# Designing a nanobody against YbeY

The target is the endoribonuclease YbeY from Alphaproteobacteria: MVRTEPTERPFDRRPEIAVSVAAVGWTRALPDAPAICRAAARATLESTASGGTGDSTVEISILLTGDAQAQNLNRDYRGRDEPTNVLSFPGFPGFPAAGENTPPLPPGAPWMLGDVIVAYETVEAEAERDGKSLGDHLSHLVVHGVLHLLGFDHRTKAGARKMESLEISVLKTIGVGNPYR

The starting nanobody, numbered sequentially along its chain, is: QVQLQESGGGLVQAGGSLRLSCAASGSLSSDTNMGWYRQAPGKEREFVAGITSRGGIRYADSVKGRFTISRDNAKNTVYLQMNSLKPEDTAVYYCAVRERRFRGGEEPTLTLLEYWGQGTQVTVSS

Predicted starting complex, target first:
Amino acid sequence: MVRTEPTERPFDRRPEIAVSVAAVGWTRALPDAPAICRAAARATLESTASGGTGDSTVEISILLTGDAQAQNLNRDYRGRDEPTNVLSFPGFPGFPAAGENTPPLPPGAPWMLGDVIVAYETVEAEAERDGKSLGDHLSHLVVHGVLHLLGFDHRTKAGARKMESLEISVLKTIGVGNPYR
Amino acid sequence: QVQLQESGGGLVQAGGSLRLSCAASGSLSSDTNMGWYRQAPGKEREFVAGITSRGGIRYADSVKGRFTISRDNAKNTVYLQMNSLKPEDTAVYYCAVRERRFRGGEEPTLTLLEYWGQGTQVTVSS
């Protein structure tokens, strides 16, 4: 059977990024937060895909919630009963490892990369404290959270520098300034 | 509370095959990821293979082409077929299940749960 279909698929290998809003603060203070999250997450995936998103559809879920739900998840998932600004829950801890040799995503069925959870009250307080717009701070935290889903971390100095460099680079592509300066 | 029971480990000659099984007891939602990890003496636990509820499959590079993961959702069981075994595959193999429960509506709520088995020893002799 000769292939007669176009080689470009209907989805064009675009990621599927679901955003759910669970805290009214997001809706009130930043009505465009879902669009901001989708743009930040997509930019992160596109910037880190050295052959990685080829024939597969990547899926990410982003939950825009408040301190209470984020604290419950932090306790139940990480054993830390305290608020946190962003929490990443990979589909398989420790895979994919996003180091110097991050493997490409295999072709086939959709790959649920994981969940990013963002806590309104903590994020809003940080943005105010640091003189950042809420949208820019949200963009940074989503980029940060998605990099964690991809296996990047900042436990070593080299890992931290690489992750920060990627965050700066990704944020620039969506018009957000360097969050470290 | 969910408990995981691994089976199928043992001693095998290099080049041989083993099939691991992991059955989950208790109630699981349909939104689960199931996988295998291993830990060799003196090394960190590492990912081996994973399968999502929607059939997405990933393998560690070191086992790709030799190992096959599958699941039976009706039995809440995940399998690992291990072929062409090498001495380097010697480890305790752990089953892990990540359960995701999401409730939509006006106040979306997420519950994330992670379960680990006790492990089963796989020893590959040269």
């Amino acid at each position: 059977m000769v292939r007669t279909e176009p080689t470009e698929r209907p989805f064009d290998r675009r990621p599927e990024i679901a955003v759910s809003v669970a805290a009214v603060g997001w809706t009130r203070a930043l009505p465009d937060a879902p669009a901001i999250c989708r743009a930040a997450a997509r930019a992160t995936l596109e910037s880190t895909a050295s052959g990685g998103t080829g024939d597969s559809t990547v899926e990410i879920s982003i939950l825009l919630t408040g301190d209470a739900q984020a604290q419950n998840l932090n306790r139940d998932y990480r054993g830390r009963d305290e608020p946190t600004n962003v929490l990443s829950f990979p589909g398989f801890p420790g895979f994919p490892a996003a180091g110097e040799n991050t493997p490409p995503l295999p072709p086939g069925a959709p790959w649920m990369l994981g969940d990013v959870i963002v806590a309104y009250e903590t994020v809003e307080a940080e943005a105010e404290r640091d003189g950042k717009s809420l949208g820019d701070h949200l963009s940074h935290l989503v980029v940060h959270g998605v990099l964690h889903l991809l296996g990047f971390d900042h436990r070593t100095k080299a890992g931290a520098r690489k992750m920060e460099s990627l965050e700066i680079s990704v944020l620039k592509t969506i018009g957000v300034g360097n969050p470290y300066r | 509370q969910v408990q995981l029971q691994e089976s199928g480990g043992g001693l095998v000659q290099a080049g041989g095959s083993l099939r691991l099984s992991c059955a989950a007891s208790g109630s699981l939602s349909s939104d689960t990821n199931m996988g295998w990890y291993r830990q060799a003496p003196g090394k960190e636990r590492e990912f081996v293979a994973g399968i999502t509820s929607r059939g997405g499959i990933r393998y560690a590079d070191s086992v790709k082409g030799r190992f096959t993961i599958s699941r039976d959702n009706a039995k809440n069981t995940v399998y690992l077929q291990m072929n062409s075994l090498k001495p380097e595959d010697t480890a305790v193999y752990y089953c892990a299940v990540r359960e995701r429960r999401f409730r939509g509506g006006e106040e979306p709520t997420l519950t994330l749960l992670e379960y680990w088995g006790q492990g089963t020893q796989v020893t590959v002799s040269s």

All structures and binding effects here are computed predictions, and none is an experimental measurement.

## CDR3 and the surface around target F92

Binder F102, in CDR3, rests against target S20. What does F102Y do?

The design ranks far worse, and no reliable binding arrangement is predicted. Tyrosine adds only a hydroxyl, so the site may lack room or a hydrogen-bond partner for it. The starting design remains the current lead.

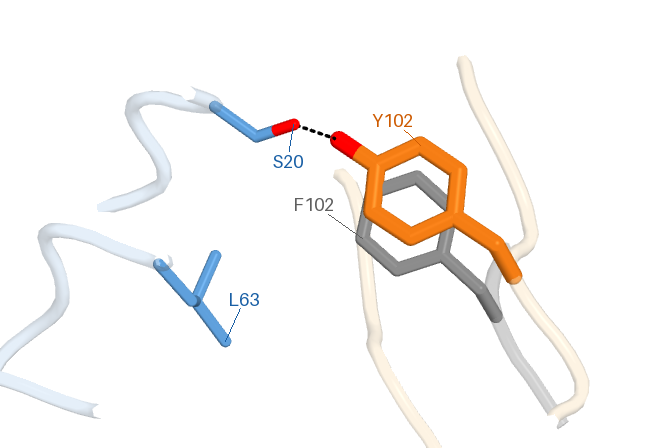
F102Y near target S20 and L63, with the old side chain gray, the new one orange and target residues blue. The close-ups each come from a single predicted structure, whose polar contacts are dashed; the text counts only contacts that most of the models share.

Binder L113, also in CDR3, has no consistent contact with the target. How does L113N fare?

It ranks better and becomes the current lead. N113 makes no consistent contact either, but binder R54 gains a salt bridge to target E16 and lies against E59. The benefit is presumably indirect, perhaps through the shape of the loop.

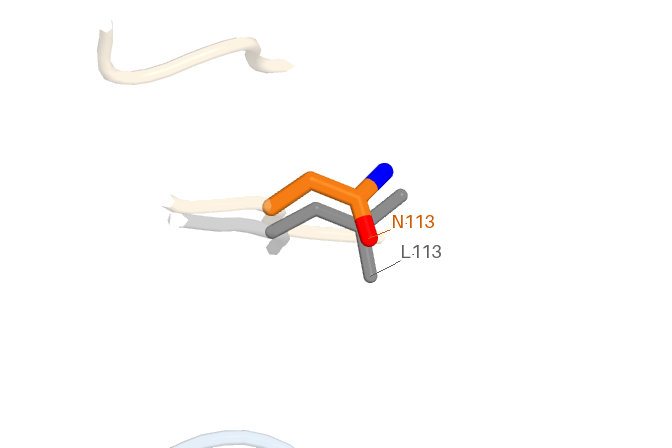
L113N, with no target residue close enough to be drawn.

In CDR2, binder G50 just grazes target F92 and W111. What follows from G50D?

This change is computed to be highly unfavorable and is dropped. The model cannot settle on a complex, probably because aspartate forces both bulk and charge into a tight space beside aromatic rings.

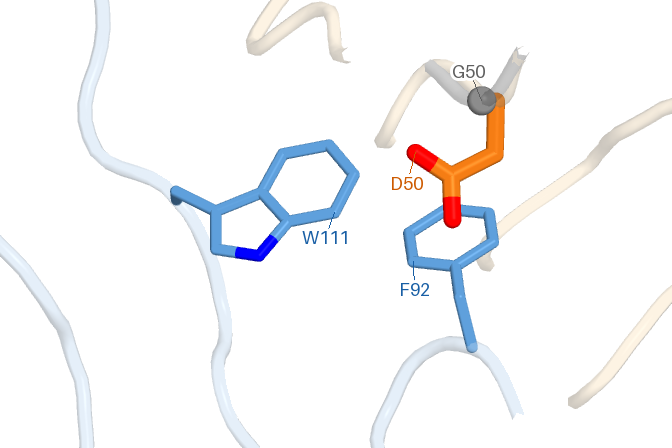
G50D laid onto the earlier design's pose, with target F92 and W111.

Binder M34, in CDR1, makes only slight contact with target F92. What is the effect of M34A?

The design ranks worse and is set aside. A34 still brushes F92, and binder W116 gains contact with target P93, so the contacts do not explain the loss. This methionine usually points into a nanobody's core, and shortening it may weaken the support for CDR1.

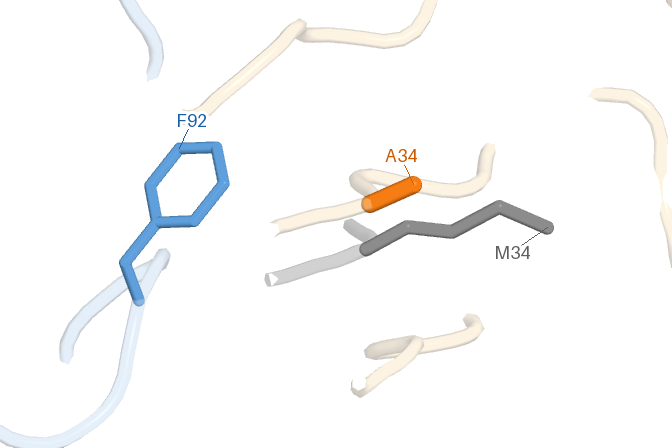
M34A beside target F92.

Binder R98, near the start of CDR3, lies against target F89 and hydrogen-bonds to the backbone of P90. How does R98L compare with the current lead?

It ranks far worse, with no dependable docking arrangement, and is discarded. Leucine's side chain cannot make the hydrogen bond, and its short, branched shape may offer too little contact in return.

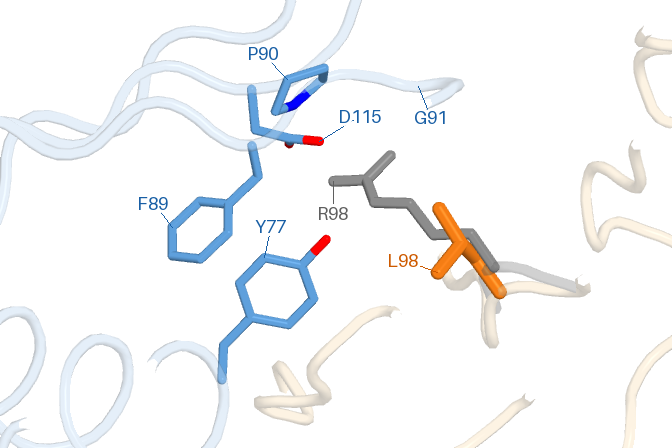
R98L laid onto the earlier design's pose, with target Y77, F89, P90, G91 and D115.

## CDR2 and the Y77 side of the interface

Binder R58, in CDR2, lies across target F95, P106 and W111. What happens with R58G?

The change is predicted to be helpful, and the current lead now carries L113N+R58G. G58 only skims F95 and W111. Binder T109 gains contact with target Q69, while binder R54 loses its E16 salt bridge and its packing against E59, and binder R100 leaves target M112. These contacts do not account for the gain, though a large side chain at 58 may crowd the target's loops.

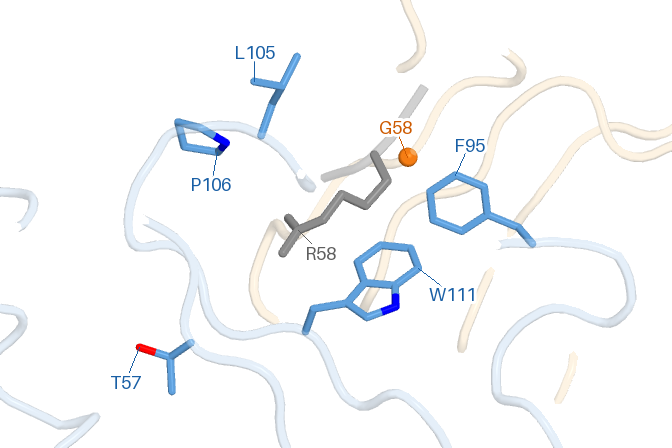
R58G with target T57, F95, L105, P106 and W111.

Binder L112, in CDR3, sits against target Y77 and F89. Where does L112K rank?

It comes out about level with the current lead and is not kept. K112 retains only a light touch on Y77. Binder R100 exchanges target S61 and D115 for a salt bridge to E59, binder R54 regains target E16, and binder Y37 packs against target P93. The gains and losses may cancel.

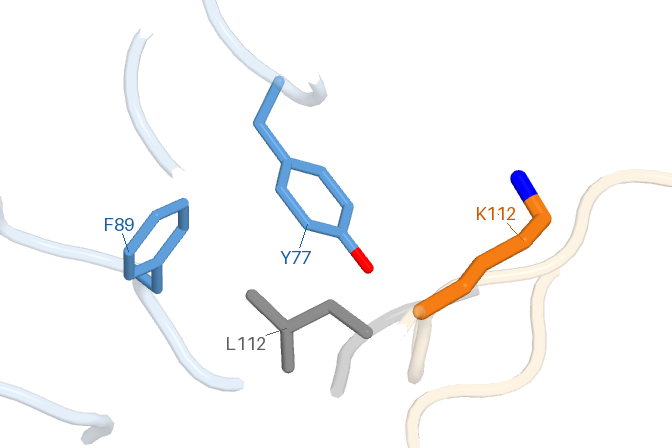
L112K beside target Y77 and F89.

With that leucine still against target Y77 and F89, what about L112F?

This change is predicted to be harmless but no improvement, so leucine stays. F112 contacts target Y77, F89 and D115, and its backbone hydrogen-bonds to Y77, while binder R98 loses a hydrogen bond to the F89 backbone. That both lysine and phenylalanine are tolerated suggests a forgiving position.

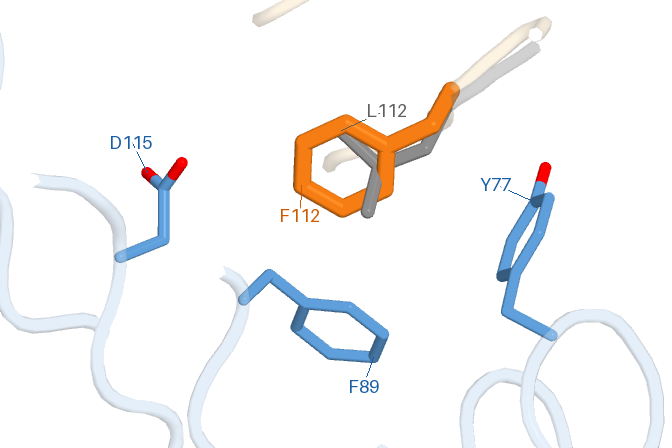
L112F with target Y77, F89 and D115.

Binder G56, in CDR2, lightly brushes target A109, P110 and W111. What comes of G56R?

The design ranks far worse and is dropped. R56 reaches target P106 and W111, binder L110 gains target L63 and I117, and binder Y37 gains P93. However, binder R54 loses target P110 and binder T109 loses Q69. The CDR2 turn may need glycine's flexibility, or arginine may displace the neighboring target loop.

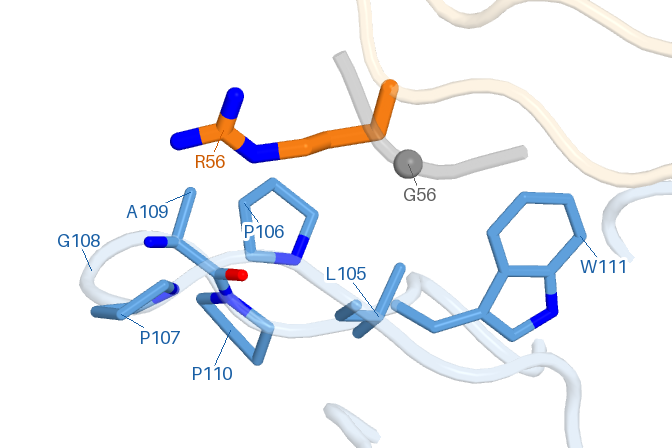
G56R beside the target loop from L105 to W111.

## Around target Q69, W111 and E59

Binder T109, in CDR3, rests against target Q69. What does T109V do?

The result is computed to be neutral, and threonine is retained. V109 has only a faint contact with Q69. The two side chains are similar in shape, so the hydroxyl appears to contribute little.

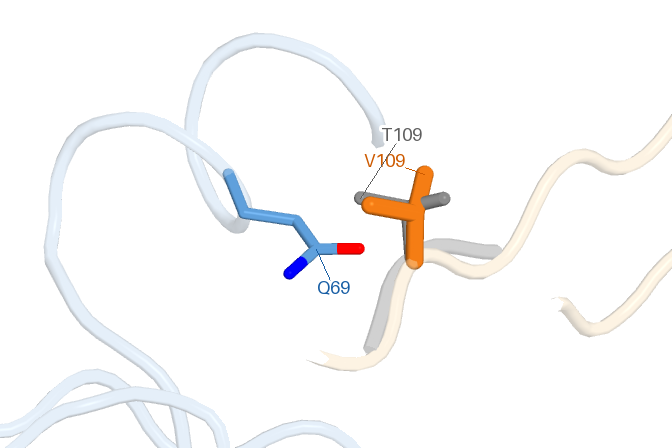
T109V beside target Q69.

Binder position 58 now holds a glycine that skims target F95 and W111. How does G58F fare?

It ranks far worse, so glycine stays. F58 meets target F92 and W111, and binder R98 gains target P93, but binder T52 loses W111 and binder T109 loses Q69. With glycine ahead of both arginine and phenylalanine, this spot seems to favor open space, and a rigid ring may be especially hard to accommodate.

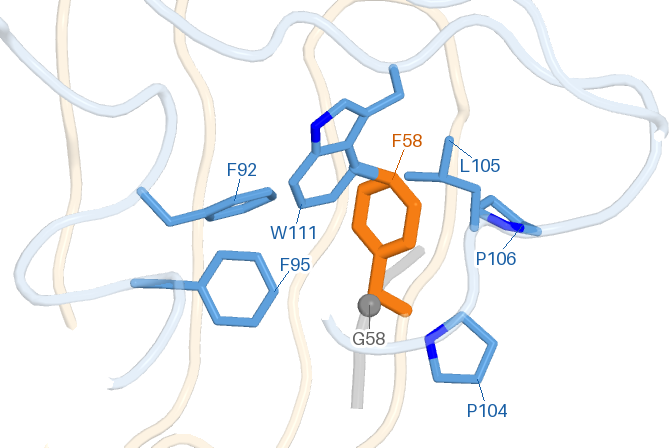
G58F among target F92, F95, P104, L105, P106 and W111.

Binder R54, in CDR2, forms a salt bridge with target E59 and lies against P110. What is the effect of R54K?

The ranking hardly moves, and the current lead stands. K54 preserves the salt bridge and the P110 contact, and also packs against E59. Either long, positively charged side chain seems able to serve this acidic site.

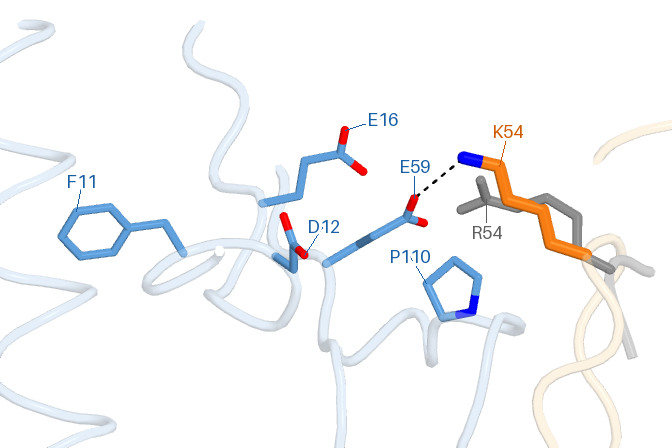
R54K with target F11, D12, E16, E59 and P110.

Binder L110, in CDR3, contacts target D115 and hydrogen-bonds through its backbone to Q69. What happens with L110Y?

The change is predicted to be harmful and is not adopted. Y110 keeps the Q69 bond, hydrogen-bonds to D115 and lies against target L63 and I117. Binder Y37, R100 and L112 gain contacts too. Yet binder P108 loses target V21 and its own backbone bond to Q69, and binder R98 loses target G91. The larger ring may push the neighboring parts of CDR3 out of place.

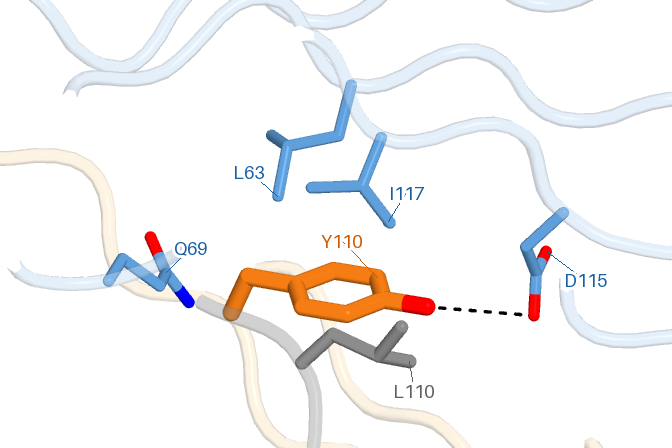
L110Y with target L63, Q69, D115 and I117.

Back at binder R54, with its salt bridge to target E59 and its contact with P110, how does R54I compare?

It ranks far worse and is rejected, with no convincing complex predicted. Isoleucine is short, branched and unable to pair with glutamate. Since lysine is tolerated, the likely requirement is a positive charge with enough reach.

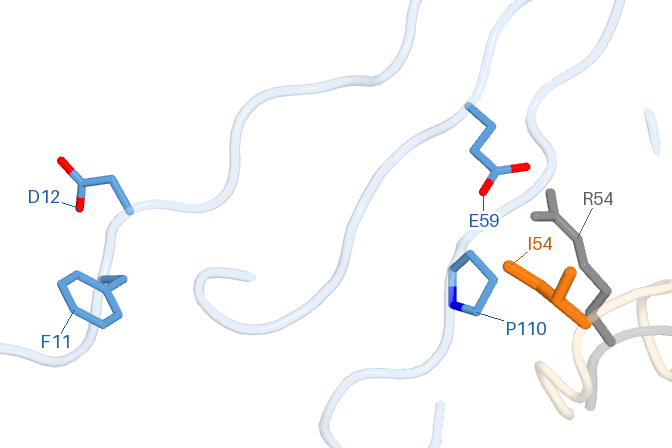
R54I with target F11, D12, E59 and P110.

## The face opposite target F92

Binder G35, in CDR1, sits at the edge of contact with target F92. What follows from G35L?

This is computed to be strongly unfavorable, and glycine stays. The nanobody docks differently, with L35 only grazing target L105 and A109. Leucine probably fills space that F92 needs in the original arrangement.

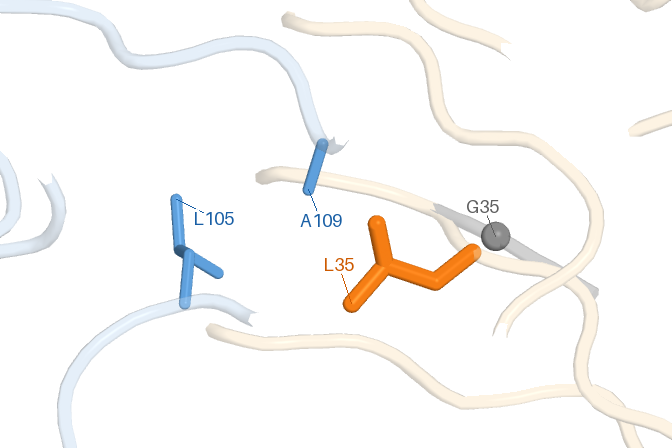
G35L with target L105 and A109, the old binder laid onto the new pose.

Binder G50 still lies just within reach of target F92 and W111. What does G50K do?

The design ranks far worse, yields no trustworthy binding arrangement and is dropped. Aspartate and lysine have opposite charges but the same outcome, which points to a lack of room or a poor setting for any charge.

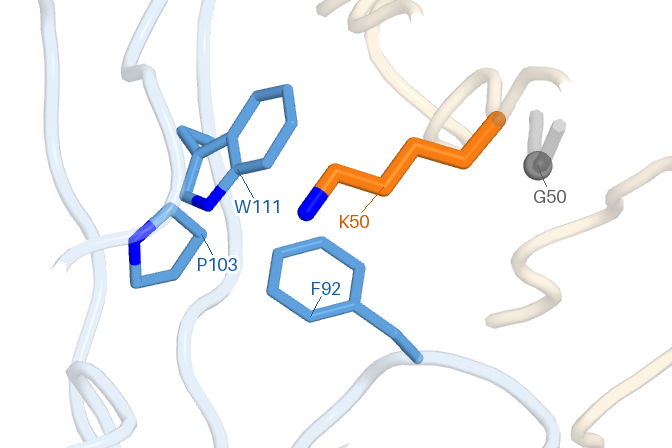
G50K with target F92, P103 and W111.

In the current lead, binder R98 hydrogen-bonds to the backbone of target F89 and P90, lies against F89 and G91, and forms a salt bridge with D115. How does R98F fare?

It ranks better and becomes the current lead. F98 gives up those contacts and settles against target F92 and P93. Binder Y37 also packs against P93, and binder R54 regains its E16 salt bridge and E59 packing. Meanwhile, binder N33 loses its hydrogen bond to the target G91 backbone, and binder T52 leaves F92. Given leucine's result, hydrophobicity alone seems insufficient. A flat ring may fit the phenylalanine and proline well enough to replace arginine's polar bonds.

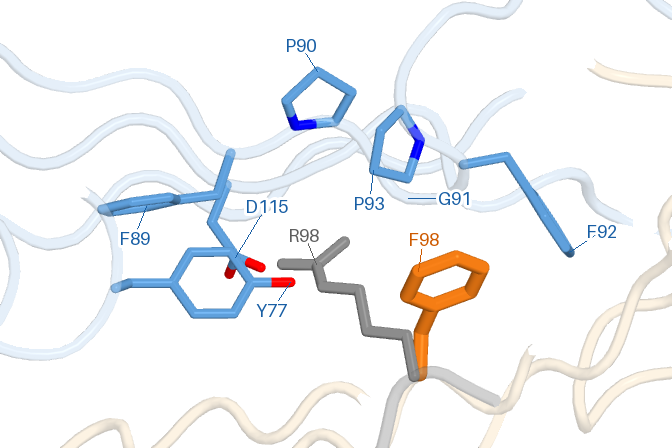
R98F with target Y77, F89, P90, G91, F92, P93 and D115.

## What YbeY wants from a binder

The best design carries R58G+R98F+L113N and ranks far better than the start, with a confidently predicted interface: QVQLQESGGGLVQAGGSLRLSCAASGSLSSDTNMGWYRQAPGKEREFVAGITSRGGIGYADSVKGRFTISRDNAKNTVYLQMNSLKPEDTAVYYCAVFERRFRGGEEPTLTLNEYWGQGTQVTVSS

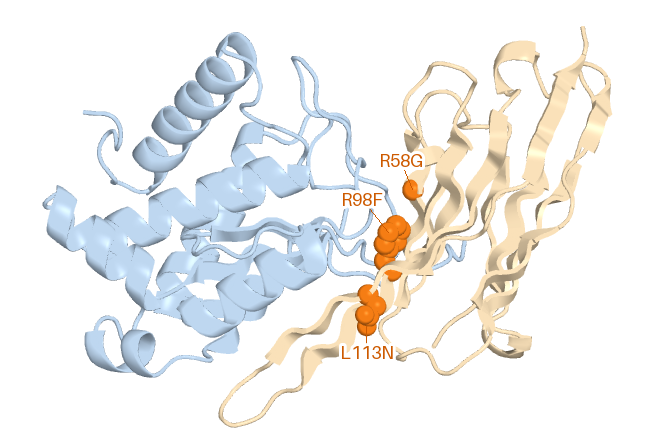
The whole final complex, with the target pale blue, the binder pale orange and the side chains that differ from the start as orange spheres.

The predictions favor a largely aromatic surface around the target's F92–F95 loop, supplied by binder Y37, F47 and F98 together with N33. At 98, phenylalanine outranks arginine, and leucine falls far behind. Nearby, binder T52 contacts target W111 and the P110 backbone. The models prefer glycine at binder 35, 50, 56 and 58 to every larger residue tried, even when that residue adds contacts.

At binder 54, they favor a long, positive side chain facing target E59, either arginine or lysine. Binder R100 makes another salt bridge, with target D115, and hydrogen-bonds to S61, although it is never changed directly.

Elsewhere in CDR3, binder F102 and P108 cover target S20, and the backbones of P108 and L110 bond to target Q69. Binder L112 and E114 meet target Y77. Positions 109 and 112 tolerate the substitutions tried, and asparagine is preferred to leucine at 113 despite having no consistent target contact.

The predictions argue against tyrosine at binder 102 or 110, trimming M34 to alanine, replacing the charge at 54 with isoleucine, and filling the spaces that the glycines leave for the target's loops.